The target is an HMA domain-containing protein from a Flavobacteriales bacterium, and the sequence used here may be just one domain of it.

Target sequence: MFSRLFHKGVWIALVLCSTVPVAAQEGRHQVQAVVDGVRSPQHAHQAAVLIRQLPGVDMGRVDHNTRNLLLHLDPASPVTQAQLEQVIAPLGMSLRCYRRGPIDGTPFRHLDPRTCGQAPADR

Its site is made of two helical stretches and nearby loops. The binder is a 116-residue nanobody (VHH).

Starting nanobody: EVQLVESGGGLVQAGGSLRLFCAASGFSISSYSMAWLRQAPGKRREWVALILSSGLIIYADSVKDRFTISRDNAKNTVSLQMNSLKPEDTAIYFCARVNPDGQYLWGQGTQVTVSS

Modelled complex:
């Protein structure tokens, strides 16, 4: 059995100067919070549209039923809780239980709006 | 063609002031959120100020009370007034249009250098 392989010998100096972008090696961050004052799915969508305009936000969601906010953002994003609150305050919304950290494959869990932000009285 | 052109950068002493301008063409700034960002040597680009299409203004904490973003819809320009400048404010400053999907359209940038 004779198999014919026809190849053109091309000298391609593939200089794989694979400059891996520094940003691609850094994991993304996740922001999670409870949103108070969400009145409808349309109201939640209005907040999400504004939040997605913030620097370094790749994904932003506000869920009317769970009242959870979820963002994915660049680790270098300067977005703070105070800035998120300024964005959504004209919609009558505010945040509790804000947390930001790297996305590390931990299964996502919603914050419980009933227990989140219950600060014990300072005793 | 959609373009953003920054101007007004330069060398200034610490404690001084500088005003940056961003001229937009090919679109109306009144229809978009507009931003100023900056990139210092060896650092990633960071945002400085955002003015939403609604008129709401948000500043990075590091520049709050020192910098003022404004827009002039009639001239189709965005400005950044920078007061009480510090050496840490040295950077290339970029004007950006924020698209509804969250992507940015950038200008070429203008250099600001603050000397002690």
């Amino acid at each position: 059995m004779f198999s014919r392989l026809f190849h053109k010998g091309v000298w391609i100096a593939l200089v794989l100067c694979s400059t891996v972008p520094v940003a691609a090696q850094e994991g993304r961050h996740q922001v999670q919070a409870v949103v108070d004052g969400v009145r409808s799915p349309q109201h939640a969508h209005q907040a999400a549209v504004l939040i997605r305009q913030l620097p370094g936000v790749d994904m932003g969601r506000v869920d009317h039923n769970t009242r959870n906010l979820l963002l994915h953002l660049d680790p270098a994003s300067p977005v703070t809780q105070a800035q998120l609150e300024q964005v959504i305050a004209p919609l009558g919304m505010s945040l509790r239980c804000y947390r930001r950290g790297p996305i590390d494959g931990t299964p996502f869990r919603h914050l419980d709006p009933r227990t989140c932000g219950q600060a014990p009285a300072d005793r | 063609e959609v373009q953003l052109v920054e101007s007004g950068g330069g060398l200034v002493q610490a404690g001084g002031s500088l005003r940056l301008f961003c001229a937009a063409s090919g679109f109306s700034i009144s229809s978009y959120s507009m931003a100023w960002l900056r990139q210092a040597p060896g650092k990633r680009r960071e945002w400085v100020a955002l003015i939403l299409s609604s008129g709401l203004i948000i500043y990075a904490d590091s520049v709050k009370d020192r910098f003022t973003i404004s827009r002039d819809n009639a001239k189709n320009t965005v400005s950044l007034q920078m007061n009480s400048l510090k050496p840490e404010d040295t950077a290339i400053y970029f004007c950006a249009r924020v698209n509804p999907d969250g992507q940015y359209l950038w200008g070429q940038g203008t250099q600001v250098t603050v000397s002690s």

Residues are numbered sequentially along each chain, not by an antibody scheme. All structures here are computed, and every outcome is a prediction from the modelled interface, not a measurement.

On the target, one helical stretch supplies V49, L50, R52 and Q53, the other Q83, Q86, V87 and P90, and the loops add L54, P55, D74, A76 and P78. At the start, the nanobody's S33 (CDR1) hydrogen-bonds to target Q53, and its V98 (CDR3) packs against the same residue. Framework W47 rests on target P55, P78 and Q83, while CDR2 reaches the second helical stretch through L56 and I58. Every swap is in the nanobody, and each mutant is compared with the parent sequence, meaning the best design so far.

The first mutant combines L52F and L56I in CDR2 with Y104D in CDR3. Binder L52 only grazes target L50 and Q53, L56 packs on V87 and P90, and Y104 brushes target Q53, L54 and P55. Predicted affinity is higher, and all three swaps enter the parent sequence. F52 packs against target L50, Q53 and V87, I56 moves to Q86, and D104 has no steady partner. The larger ring plausibly fills a greasy space between the helices, though no swap is tested alone.

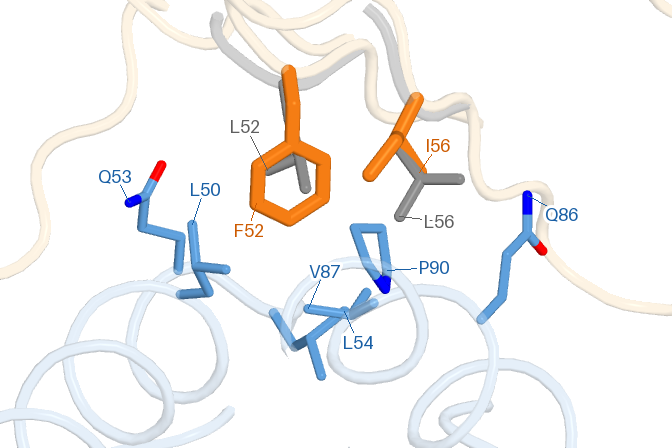
L52F and L56I near target L50, Q53, V87 and P90, with old side chains in gray, new ones in orange and target residues in blue. Throughout, dashed lines are the polar contacts of just the one model drawn; the text counts only contacts that most of the models share.

Next come F52L, I56V and V98I. In the parent sequence, F52 lies on target L50, Q53 and V87, I56 on Q86, and V98 on Q53. The set is predicted to diminish binding. L52 meets target Q53, L54 and V87 but not L50, V56 touches Q86 and V87, and I98 stays on Q53. The pose shifts, and framework R44 loses a salt bridge to target D74. Losing either the ring or that charge pair could account for the drop.

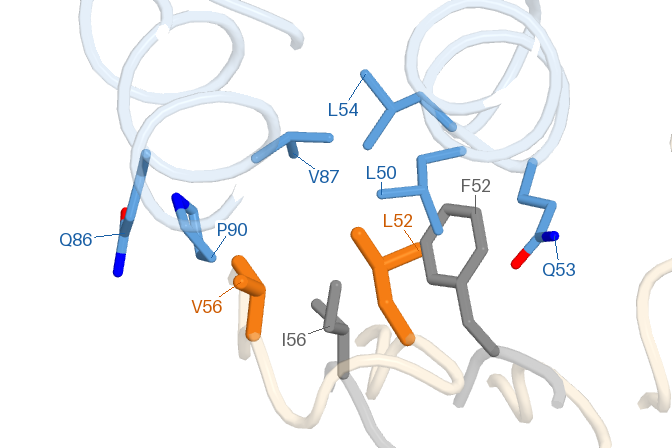
F52L and I56V beside target L50, Q53, L54, Q86 and V87.

R97N, V98L and Q103M all fall in CDR3, where V98 packs on target Q53 and the other two make no lasting contact. This mutant is far less likely to bind, by the model, which cannot place it with confidence. Leucine may fit poorly against Q53, or R97 may help shape the loop, but there is no reliable structure to check.

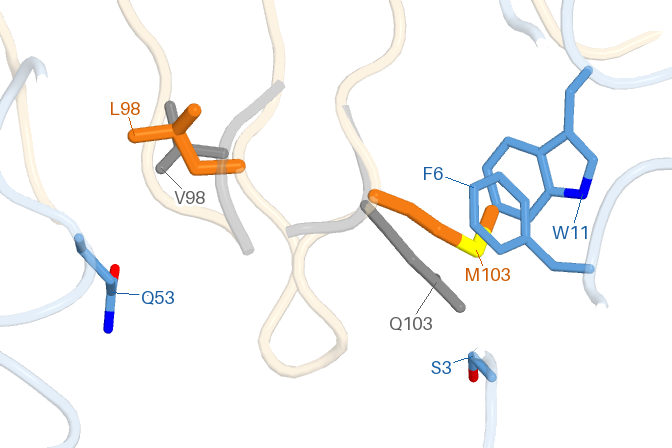
Q103M and V98L laid onto the parent's pose, with target S3, F6, W11 and Q53.

D104E lengthens an acidic CDR3 side chain that has no regular contact with the target. Predicted affinity is essentially unchanged, and the parent sequence stays. The pose moves, but E104 finds no steady partner either, so the extra methylene seems to have nothing to reach.

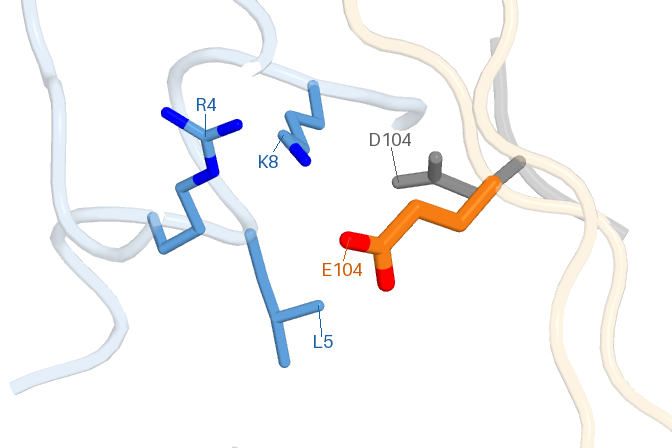
D104E with target R4, L5 and K8.

Another mutant pairs F52L with D101E. F52 packs on target L50, Q53 and V87, whereas D101 in CDR3 has no stable contact. The pair is predicted to be very harmful, and no dependable pose emerges. Suspicion falls on the loss of the ring, although an effect of D101E on its loop cannot be excluded.

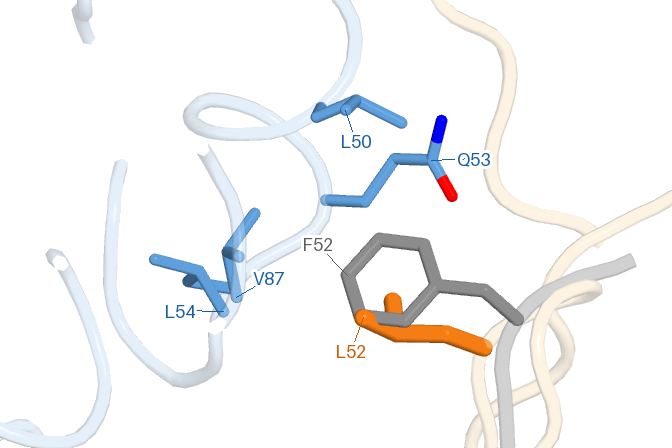
F52L among target L50, Q53, L54 and V87.

F52L, S54A and I56L alter CDR2 together. Besides F52 with the same partners, they replace I56, which rests on target Q86, and S54, which has no steady contact. Predicted affinity is much lower, with the binder's position left uncertain. Positions 52 and 56 are back to their starting leucines, which did allow a pose in the starting design, so their effect probably depends on the rest of the sequence.

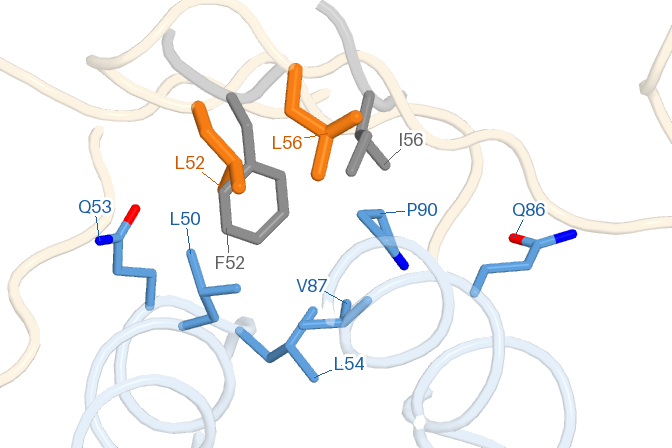
F52L and I56L near target L50, Q53, Q86, V87 and P90.

The swaps L50S, I58L and N99W span CDR2 and CDR3. Binder L50 packs on target L54, I58 covers Q83, Q86 and V87, and N99 skims Q53. The model finds this mutant less likely to bind. In a shifted pose, S50 and W99 make no lasting contact and L58 keeps only Q83. Thinner hydrophobic packing is a likely cause, since a small polar serine cannot cover target L54 as leucine does.

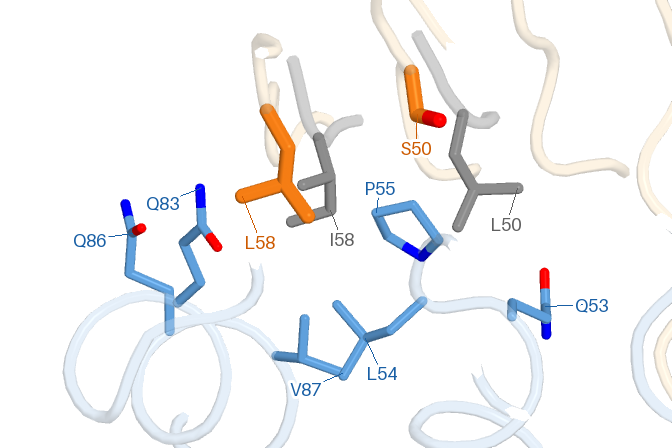
I58L and L50S with target L54, Q83, Q86 and V87.

I56V comes with P100S in the following mutant. I56 sits against target Q86, and P100 in CDR3 against V49. Together they are predicted to boost binding, and both are carried forward. The binder resettles, with V56 still on Q86 and S100 touching target R52 as well as V49. Removing proline may free the loop to lie along the helix, but the two swaps are not separated.

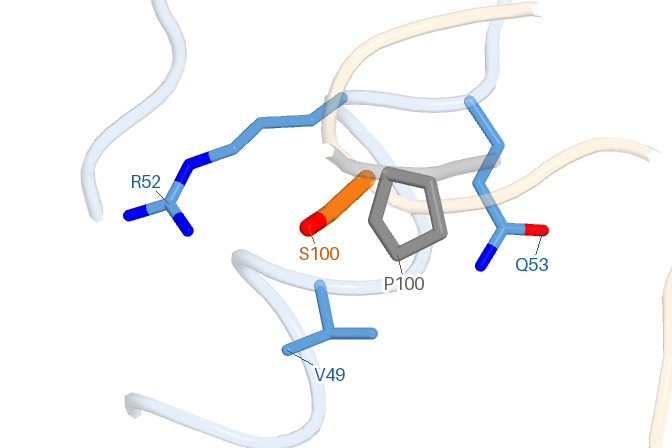
P100S next to target V49, R52 and Q53.

F52T, I58S and Y59P are all in CDR2. F52 now contacts target L50, Q53, L54 and V87, I58 packs on Q83, and Y59 lightly touches Q83. Predicted affinity falls sharply, and the model settles on no convincing complex. Two hydrophobic side chains become small and polar, and proline may distort the strand, so there are several possible causes.

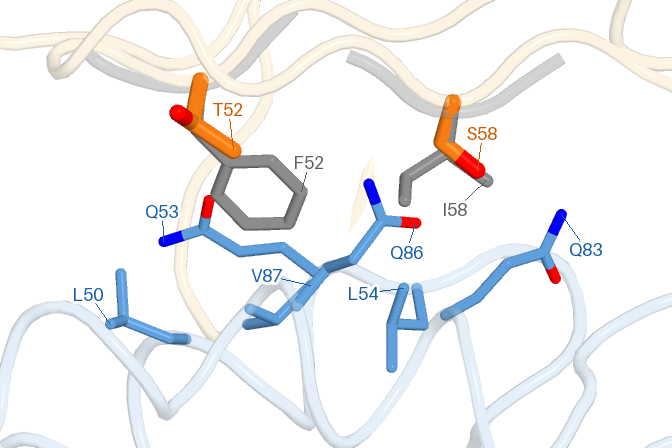
F52T and I58S laid onto the parent's pose, with target L50, Q53, L54, Q83 and V87.

Y59T and N99D replace residues that only graze the target, at Q83 and Q53 respectively. The pair is predicted to be harmless but no improvement, and is not kept. The pose shifts and neither new residue holds a contact, suggesting that the old side chains add little.

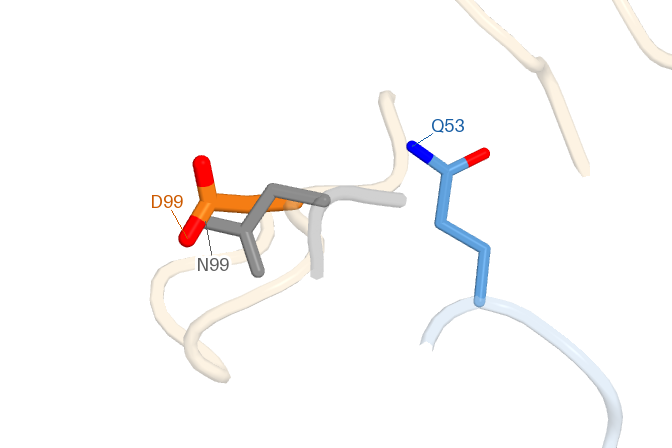
N99D near target Q53.

With F52I, S54I and I58E, the residues replaced are the ring between the target helices, a serine just touching target P90, and the isoleucine on Q83. Binding is predicted to be greatly diminished, and no trustworthy pose is found. Isoleucine lacks the ring's broad face, and a glutamate at 58 may be costly to bury, though neither explanation is tested alone.

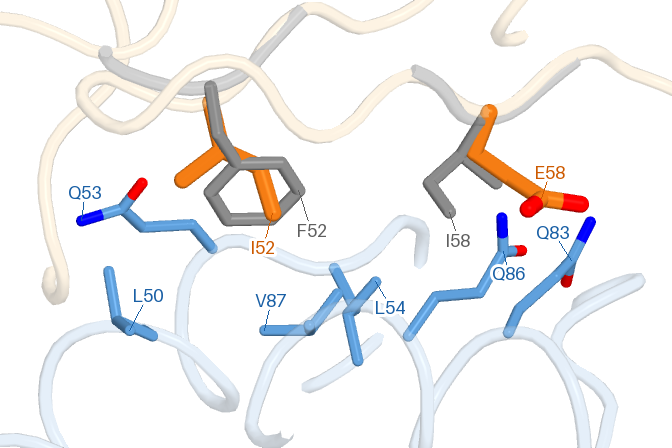
F52I and I58E laid onto the parent's pose, with target L50, Q53, L54, Q83 and V87.

S54R changes only the CDR2 serine that brushes target P90. The swap is predicted to be harmful. The binder shifts and R54 holds no steady contact, perhaps because a long, charged side chain has no partner on this nonpolar patch.

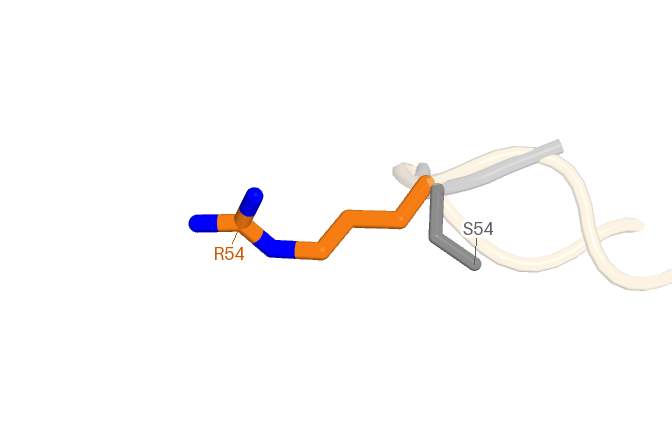
S54R, with no target residue close enough to be drawn.

S54T adds a methyl group to the same serine at the edge of target P90. Predicted affinity is higher, and T54 joins the parent sequence. In an adjusted pose it packs on target L50 and P90, and binder V56 gains contact with P90 too. This single swap earns the credit, probably because its methyl fills a small hydrophobic gap.

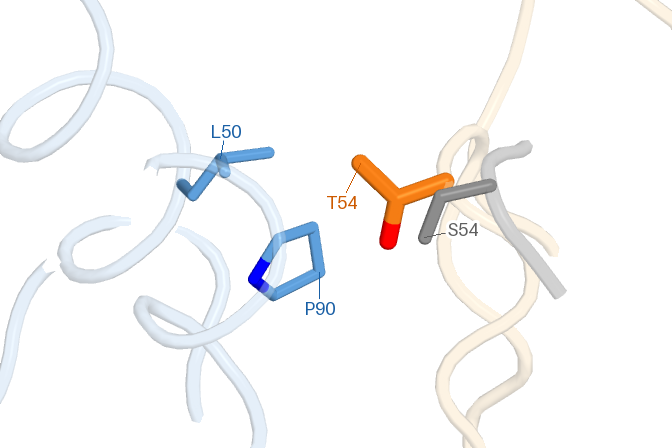
S54T beside target L50 and P90.

The next mutant carries S53W and I57A in CDR2 and L105T in CDR3. Binder S53 skims target L50, I57 skims Q86, and L105 has no regular partner. The model rates it about as likely to bind as the parent sequence, which is retained. W53 packs on target V49 and L50, while A57 and T105 contact the target much as their predecessors do. As the pose shifts, however, F52 leaves target Q53 and S100 leaves V49, so gains and losses may cancel.

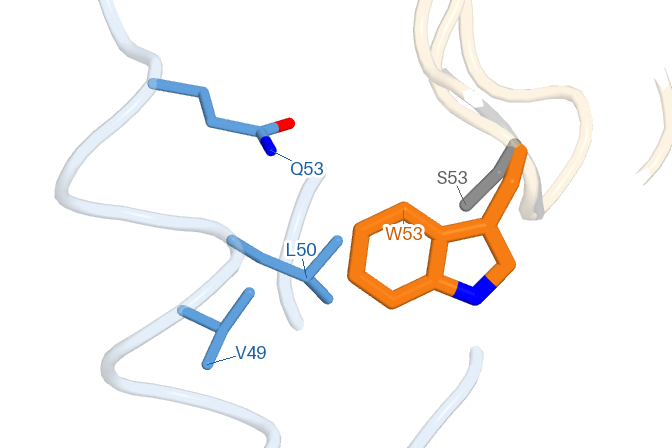
S53W with target V49, L50 and Q53.

F52Y puts a hydroxyl on the ring that packs against target L50, Q53, L54 and V87. Predicted affinity is lower. Y52 hydrogen-bonds to the backbone of target L50, but it no longer packs on L54, and the shifted pose takes binder T54 off target L50. The new bond apparently does not repay the disturbed packing.

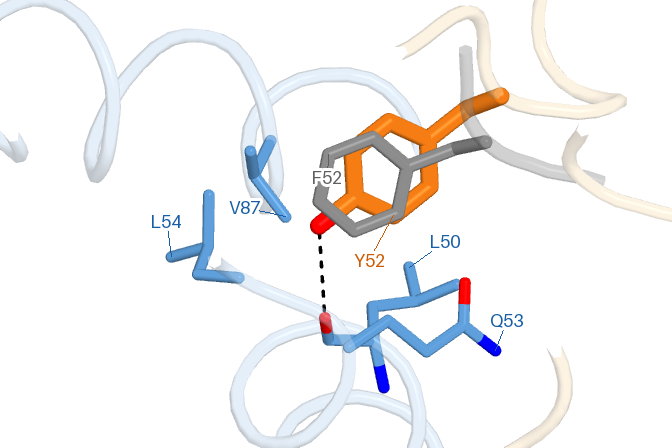
F52Y among target L50, Q53, L54 and V87.

V56L, I58Q and V98D each replace a packing residue: V56 on target Q86, V87 and P90, I58 on Q83, and V98 on Q53. The mutant is much less likely to bind, by the model, and cannot be positioned reliably. Putting polar or charged groups at two hydrophobic contacts is a plausible cause, though the bulkier L56 may contribute.

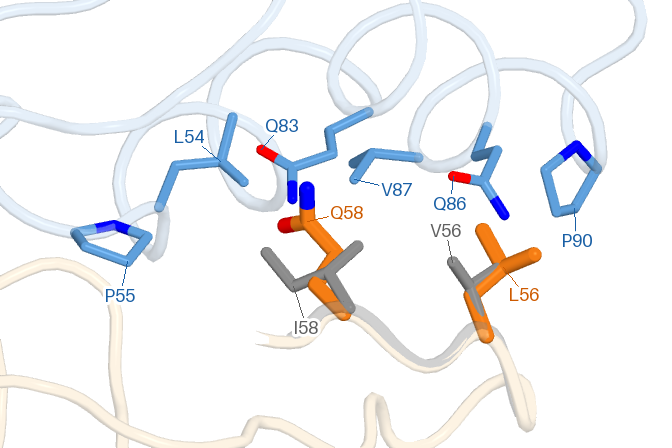
I58Q and V56L laid onto the parent's pose, with target P55, Q83, Q86, V87 and P90.

S53T, I58L and D104Y are tried together. Binder S53 grazes target L50, I58 packs on Q83, and D104 has no steady contact. The combination is predicted to be helpful and becomes the parent sequence. L58 packs on Q83 and Q86, and the restored Y104 hydrogen-bonds to the backbone of target Q53. T53 holds no contact, and S100 loses V49. The hydrogen bond and wider packing may both help, but I58L also appears in an earlier mutant with lower predicted affinity, so it is no guarantee of a gain.

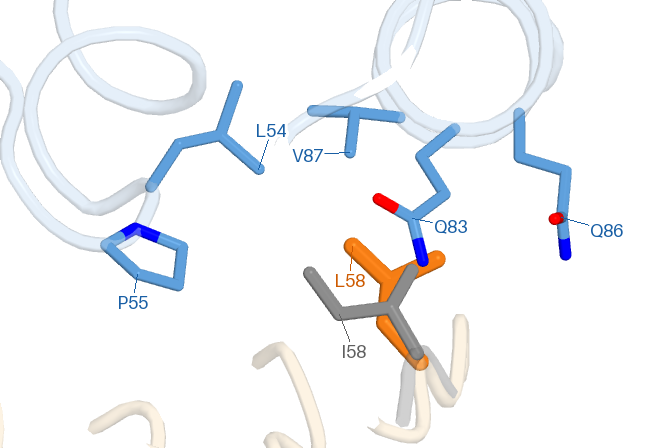
I58L near target Q83, Q86 and V87.

V56H, I57E and N99H replace a valine lying on target Q86 and P90 and two residues that lightly touch Q86 and Q53, respectively. Predicted affinity is far lower. H56 hydrogen-bonds to the backbone of Q86 and stays on P90, E57 has no steady contact, and H99 still grazes Q53. The pose shifts, bringing W47 onto target Q83 and L58 onto V87, but F52 loses target L54 and T54 loses both L50 and P90. Histidine may be prying CDR2 away from the hydrophobic patch, though the other swaps could share the blame.

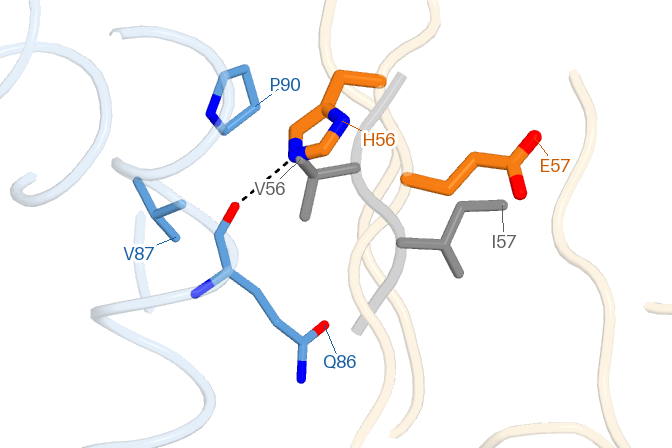
V56H and I57E beside target Q86, V87 and P90.

The best design overall is the parent sequence formed by S53T, I58L and D104Y. It differs from the start by L52F, S53T, S54T, L56V, I58L and P100S. Its predicted affinity is far higher, and its interface is modelled with confidence.

Final nanobody: EVQLVESGGGLVQAGGSLRLFCAASGFSISSYSMAWLRQAPGKRREWVALIFTTGVILYADSVKDRFTISRDNAKNTVSLQMNSLKPEDTAIYFCARVNSDGQYLWGQGTQVTVSS

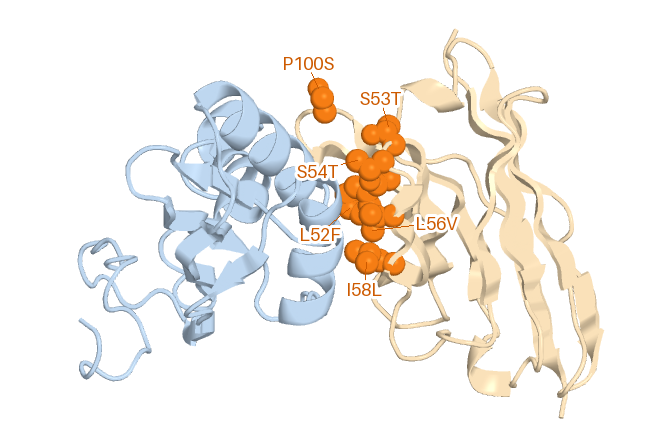
The final complex, with the target in pale blue, the binder in pale orange and side chains that differ from the start as orange spheres.

For this target, the predictions favor close hydrophobic packing from CDR2 across both helical stretches. Phenylalanine at binder position 52 covers target L50, L54 and V87, and every mutant that replaces it has lower predicted affinity. Threonine at 54 fits against target L50 and P90. Compact valine at 56 suits Q86 and P90, and leucine or isoleucine at 58 suits Q83. Around this core, the favored design holds target Q53 with a hydrogen bond from S33, packing from V98 and a bond from Y104 to its backbone. Framework W47 lies on target P55 and P78, R44 forms a salt bridge with D74, and the backbone of binder residue 59 hydrogen-bonds to Q83.

The predictions argue against tyrosine at 52 and arginine at 54 and, on the weaker evidence of combined swaps, against smaller residues at 52, histidine at 56 and polar or charged residues at 50, 58 and 98. Above all, they disfavor gaining a hydrogen bond at the cost of packing on target L50, L54 and P90.